Designing a small helical binder for a Hyphomicrobiales N-acetyltransferase

A tyrosine sits on one of the helices of our target, an N-acetyltransferase from Hyphomicrobiales, in a site it shares with leucines, prolines and charged residues. The binder is a helical miniprotein of 87 residues. Every structure and outcome here reflects a computer model's view of the interface, and none is a laboratory measurement.

Target sequence: MPIKSLTGCYQMFSLRRGRPDDLPTIYRLERLYIETMEPLQLQKWLSALERHLQQWVEDLPRTITVEQLDQPLGYLFWEREDDTAILASVNVDPGYRRRGIATTLLVRFEHEAAAAGCLDLELSCLPQNPARRLYESLGYIYDREETPYVVLRKKVLAPK

Starting binder: MSDFKEKYAELLSGKLGISPASVVLLLIKLGDEIMEDFEKAFKNDSPESEENLDKLIKKLEEKSDEVPDSMKDVYEKLLKVLKKMKK

Predicted complex (target, then binder):
Amino acid sequence: MPIKSLTGCYQMFSLRRGRPDDLPTIYRLERLYIETMEPLQLQKWLSALERHLQQWVEDLPRTITVEQLDQPLGYLFWEREDDTAILASVNVDPGYRRRGIATTLLVRFEHEAAAAGCLDLELSCLPQNPARRLYESLGYIYDREETPYVVLRKKVLAPK
Amino acid sequence: MSDFKEKYAELLSGKLGISPASVVLLLIKLGDEIMEDFEKAFKNDSPESEENLDKLIKKLEEKSDEVPDSMKDVYEKLLKVLKKMKK
């Protein structure tokens, strides 16, 4: 059978295009983020759940999913506004953090934005979010405040 | 490519009158066990996928009384599509 060949894959993860069967993982990790990082927003977020799901479906063409042995472990989805690629969300399963997965997703996002012809990358996060250090290490720079979030930006460079 | 990937693409197209968003919303309202079975049914193209699809269909039928009135149309359409995927 096709899956009987397991040579080398048990220690590797792979990136692929988002699929609707990723929606349960997206829901669980998005909910976990709200519950842990923005708990005061949980009821508002739940009341808009149908709209979130609709948006996640619309974002699937711009969703990058990381998986291992057919198990989704994380994702990133982004949106385009004019020439700016906006990171809408990035999440990794808590049991798989600190393995470079978020960095891999972010690098792929930058490559996809460049391939789409975007000139700038943008994201927002809570100022105290630990992920901010990762974004800054990848070259994102503080641009403005949209309380309670900070907005970070990076120019898309075309390396040759 | 197996029949699951083709029928999965048709389910995702919206041509069958239900959206993936509505499907997942229904699964969320029916509980974590149904959500887990949905994930297993579409994990990959394998004999286990067919068994997991049967399990999902059975659990959905067992939970018919728990379906919100506003979602009964989505529920019936989803069941119809899933049963066609077994052909």

At the start, the binder's second helix lies against target P20, L23, Y27, L49, E50, L53 and Q54. Its first helix reaches target P20 and D21, and its third reaches P24 and R28. Each round mutates the baseline, meaning the best design so far. All mutations are in the binder.

Round 1. L25K changes a leucine in the second helix that packs against target L49, E50 and L53. Predicted binding is, tentatively, reduced. The lysine forms a salt bridge with E50 and keeps L53 but loses L49, while binder K5 ends up near the like-charged target R19. The salt bridge may not repay the cost of placing a charge beside target leucines.

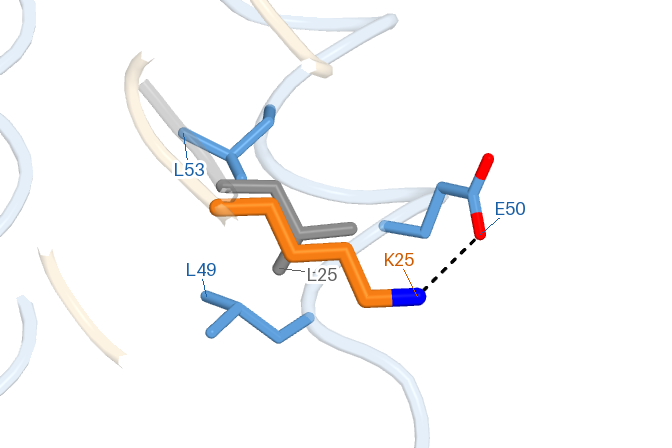
L25K beside target L49, E50 and L53, with the old side chain in gray, the new one in orange and target residues in blue. In every panel, a dashed line is a polar contact in that particular model; a bond that most other predictions lack is treated as absent in the text.

Round 2. V24L enlarges a valine in the second helix that rests on target L23 and L53. The binder bearing it is predicted to stick worse than the baseline. The leucine adds target P24, but binder M35 loses that same proline, binder E39 loses its salt bridge to target R28, and binder K5 again nears target R19. The extra bulk probably shifts the binder enough to disturb the third helix.

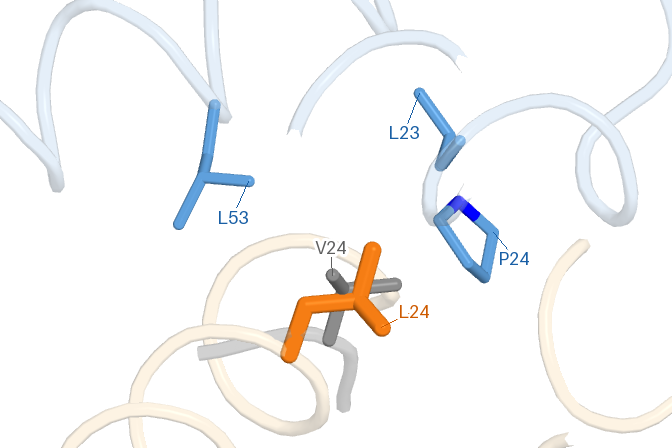
V24L with target L23, P24 and L53.

Round 3. D32E lengthens an aspartate in the third helix that has no steady contact with the target. When it is introduced, predicted binding improves, and this design becomes the baseline. The glutamate makes a salt bridge with target R28. One more methylene group likely lets the same negative charge reach a partner.

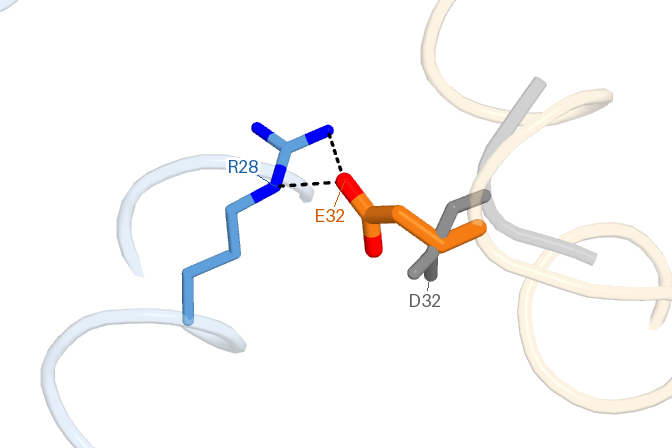
D32E with target R28.

Round 4. L25T puts a small polar residue in place of the leucine that touches target L49, E50 and L53. Predicted affinity stays level, so the baseline keeps its leucine. The threonine touches only E50, which also gains a hydrogen bond from binder S22. Both leucine contacts go at no clear cost, so lost packing alone is unlikely to explain round 1.

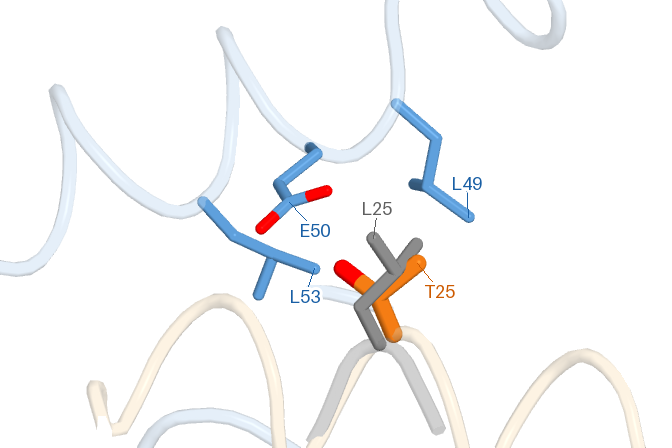
L25T with target L49, E50 and L53.

Round 5. I28V and S49N arrive together. Binder I28, in the second helix, packs against target Y27 and L49, while binder S49, in the fourth, has no steady target contact. With both in place, modelled binding is stronger, and both enter the baseline. The valine keeps the isoleucine's partners, and the asparagine stays clear of the target. Binder L12 moves from target P20 to P24, binder V24 also gains P24, and binder K5 reaches target D70. Meanwhile, binder M35 leaves target P24 and binder E32 loses its bridge to target R28. A smaller residue at 28 may let the binder settle differently, but this round cannot divide the credit.

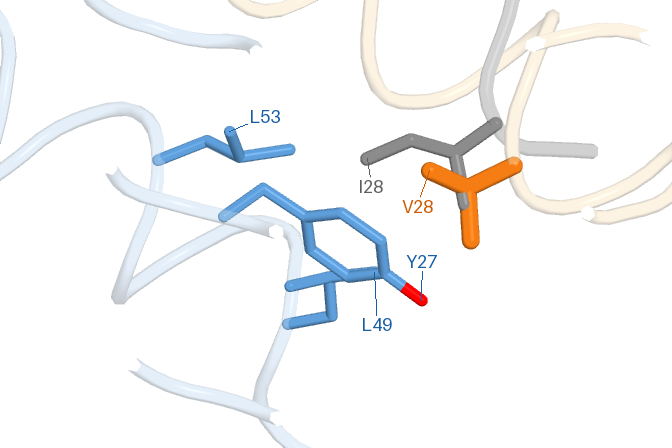
I28V with target Y27, L49 and L53.

Round 6. D69E lengthens a loop aspartate that makes no lasting contact with the target. Predicted binding appears unchanged, and the mutation is not kept. The glutamate finds no partner either. The substitution that helped in round 3 presumably does little without a positive target residue in reach.

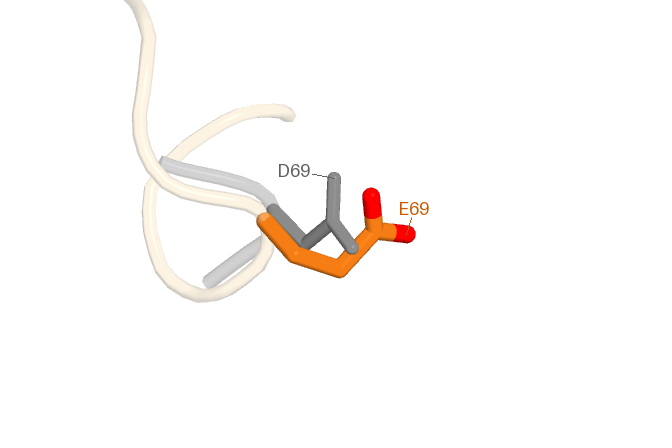
D69E, with no target residue close enough to draw.

Round 7. A21E replaces an alanine in the second helix that touches target L53. This binder is expected to stick about as well as the baseline, which stays as it is. The glutamate holds L53 and adds target V57, while binder K5 slips off target D70. The position seems to have room for a longer side chain, but the charge gains no salt bridge.

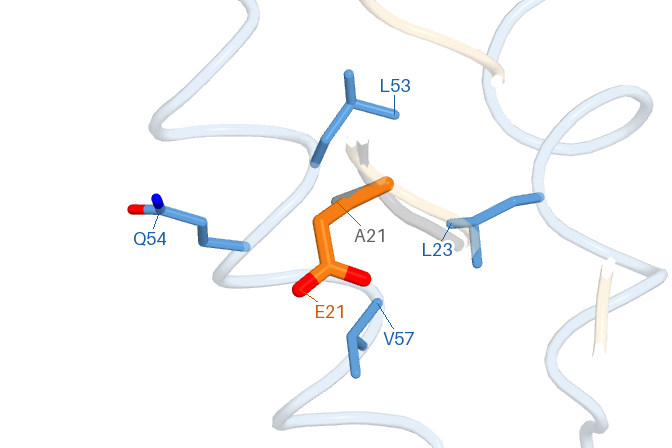
A21E with target L23, L53, Q54 and V57.

Round 8. L12K changes a leucine in the first helix that now lies against target D21 and P24. When it is introduced, predicted binding is greatly weakened. The lysine touches only target P20 and makes no salt bridge with D21. Binder E32 regains target R28 and binder M35 regains target P24, but the loop residues K43 and N44 of the binder lose target P72 and Q71, respectively. The leucine's nonpolar contact with the P24 ring probably helps set the position of the whole binder.

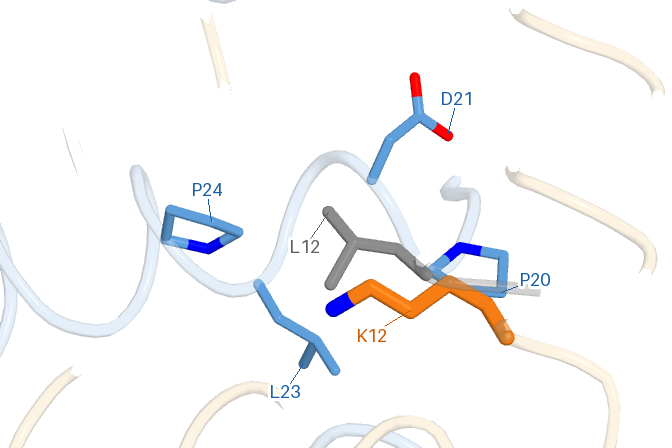
L12K with target P20, D21, L23 and P24.

Round 9. L12K is paired with E32V. In the baseline, binder L12 touches target D21 and P24, while binder E32 packs and hydrogen-bonds with target Y27 and forms a salt bridge with target R31. Predicted affinity falls sharply, and neither mutation is kept. The model finds no reliable placement for this binder, so there are no new contacts to read. L12K is already very damaging alone, which leaves the share of E32V unknown.

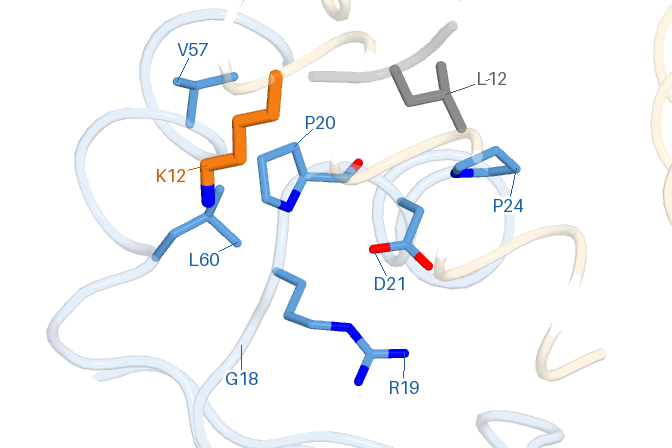
L12K, with the variant laid onto the earlier design's pose, near target R19, P20, D21 and P24.

Round 10. L16Y replaces a loop leucine that has no steady target contact. With it in place, computed binding is stronger, and Y16 joins the baseline. The tyrosine makes no steady contact either, and the only other change is that binder K5 stops packing on target D70. The contacts do not explain this gain, though an effect on the binder's own shape is possible.

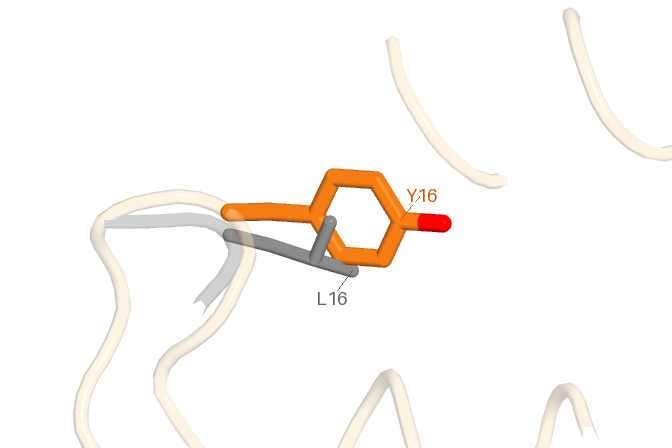
L16Y, with no target residue near enough to show.

Round 11. P20Y changes the binder's proline in the second helix, which packs against the target's own P20. Predicted binding looks sharply reduced. The tyrosine keeps that contact and adds target L23, but binder L12 slides from target P24 to P20. Binder E32 trades target R31 for R28, and binder K43 loses a hydrogen bond to target T25. The large ring likely pushes the binder out of position, and losing proline's rigid backbone may add to the cost.

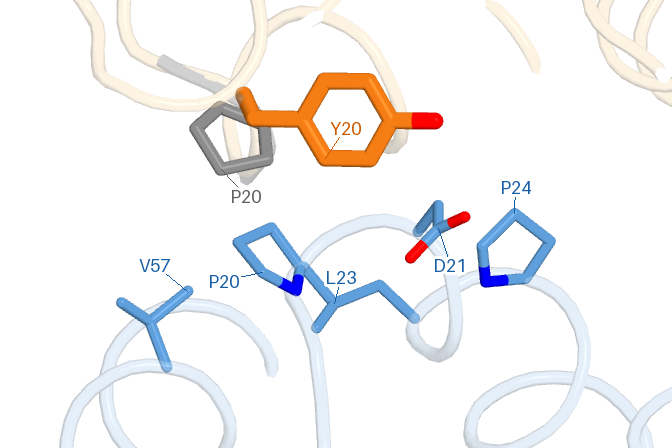
P20Y with target P20, D21, L23, P24 and V57.

Round 12. L25Y puts an aromatic ring in place of the leucine lying on target L49, E50 and L53. This variant is predicted to stick as well as the baseline, and it is not carried forward. The tyrosine keeps all three partners, and binder A21 picks up target Q54. With both threonine and tyrosine tolerated, charge rather than size seems the likelier trouble with lysine here.

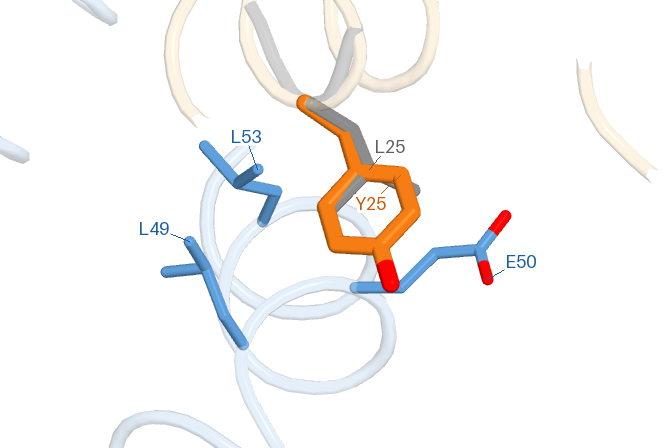
L25Y with target L49, E50 and L53.

Round 13. V28A trims the valine that packs against target Y27 and L49. When it is introduced, modelled binding is left essentially unchanged, so the valine stays. The alanine touches only Y27, while binder V24 gains target L23 and Y27, and binder E32 comes near the like-charged target E35. Closer packing by V24 may make up for the lost L49 contact.

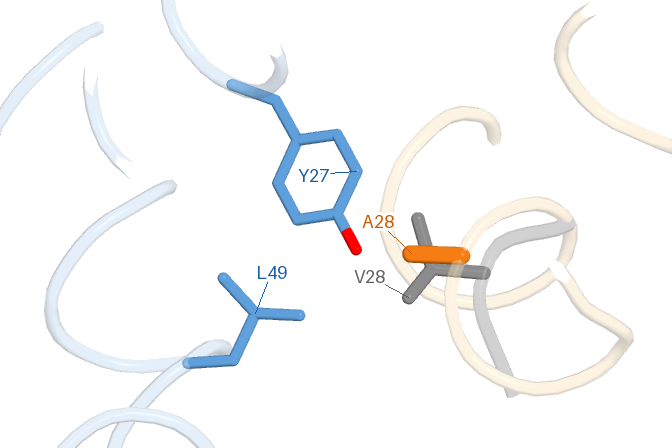
V28A with target Y27 and L49.

Round 14. V28I restores the original isoleucine where valine touches target Y27 and L49. Predicted affinity falls, and the baseline stands. The isoleucine has the same partners, but binder L12 and V24 both lose target P24, with L12 returning to target P20. Binder K43 loses target T25, and new contacts to target Q54 and V57 evidently do not compensate. This partly undoes the rearrangement of round 5 and suggests that I28V contributed to that gain.

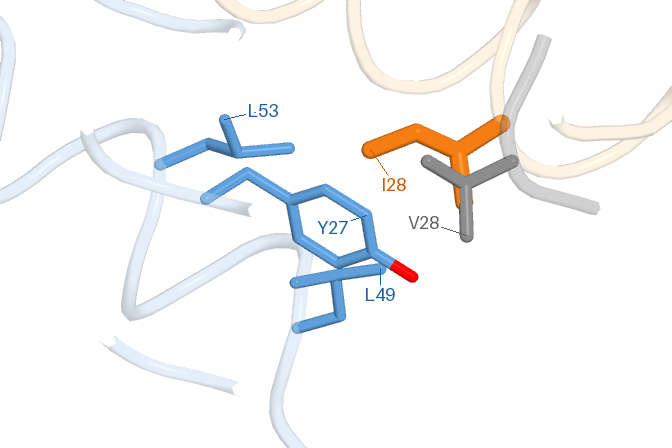
V28I with target Y27, L49 and L53.

Round 15. L12S puts a small polar residue in place of the leucine on target D21 and P24. With it in place, predicted binding is far weaker than for the baseline. The serine touches only target P20, as binder Y8 now also does. Binder K5 nears target R19, and binder N44 loses its hydrogen bond to target Q71. Serine and lysine differ in size and charge yet fare alike, which points to the loss of leucine's hydrophobic packing.

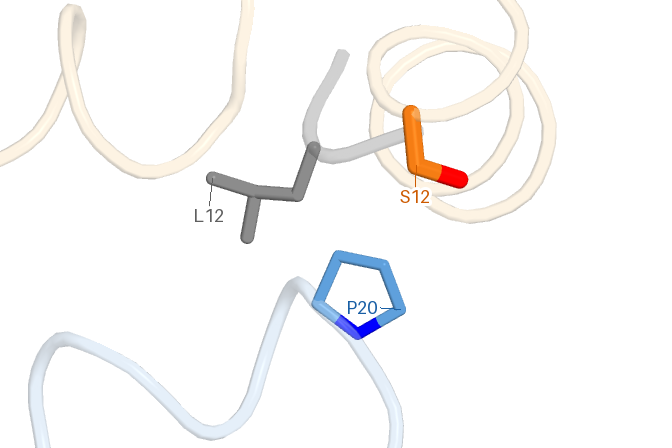
L12S near target P20, with the old binder laid onto the new pose.

The best design is the baseline from round 10, carrying L16Y, I28V, D32E and S49N. Its modelled interface is confident, and it is predicted to bind far better than the starting design.

Final binder: MSDFKEKYAELLSGKYGISPASVVLLLVKLGEEIMEDFEKAFKNDSPENEENLDKLIKKLEEKSDEVPDSMKDVYEKLLKVLKKMKK

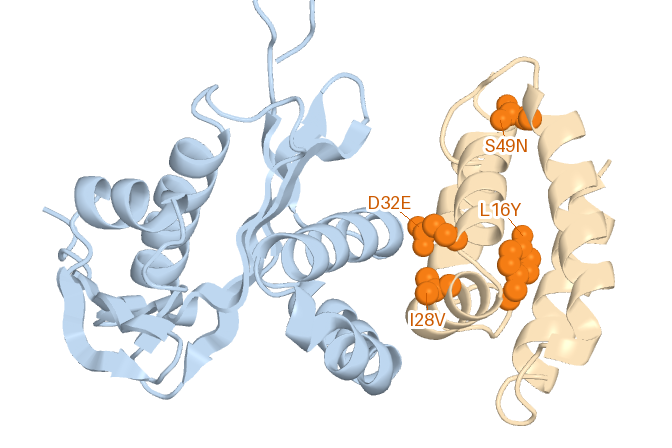
The final complex, with the target in pale blue, the binder in pale orange and the side chains that differ from the start as orange spheres.

For this target, the predictions favor a close nonpolar fit built from modestly sized side chains. Binder position 12 wants its leucine against target D21 and P24, and position 20 its proline against target P20. Position 24 prefers valine to leucine, packing on target P24 and L53. Position 28 wants valine or alanine against target Y27. Positions 21 and 25, near target L53, are more forgiving: 21 accepts alanine or glutamate, and 25 accepts leucine, threonine or tyrosine.

Around this core, the predictions favor glutamate over aspartate at binder position 32, within reach of target R28 or R31. In the final model, binder K5 pairs with target D70, and binder K43 and N44 hydrogen-bond to target T25 and Q71, though no round mutates them. Tyrosine at binder position 16 is also favored, for reasons the interface does not reveal.

The changes to avoid are lysine or serine at binder position 12, lysine at 25, and added bulk at 20, 24 or 28. Each bulkier residue keeps or adds contacts of its own while costing the binder a contact with target P24, so judge a mutation by what happens across the whole interface.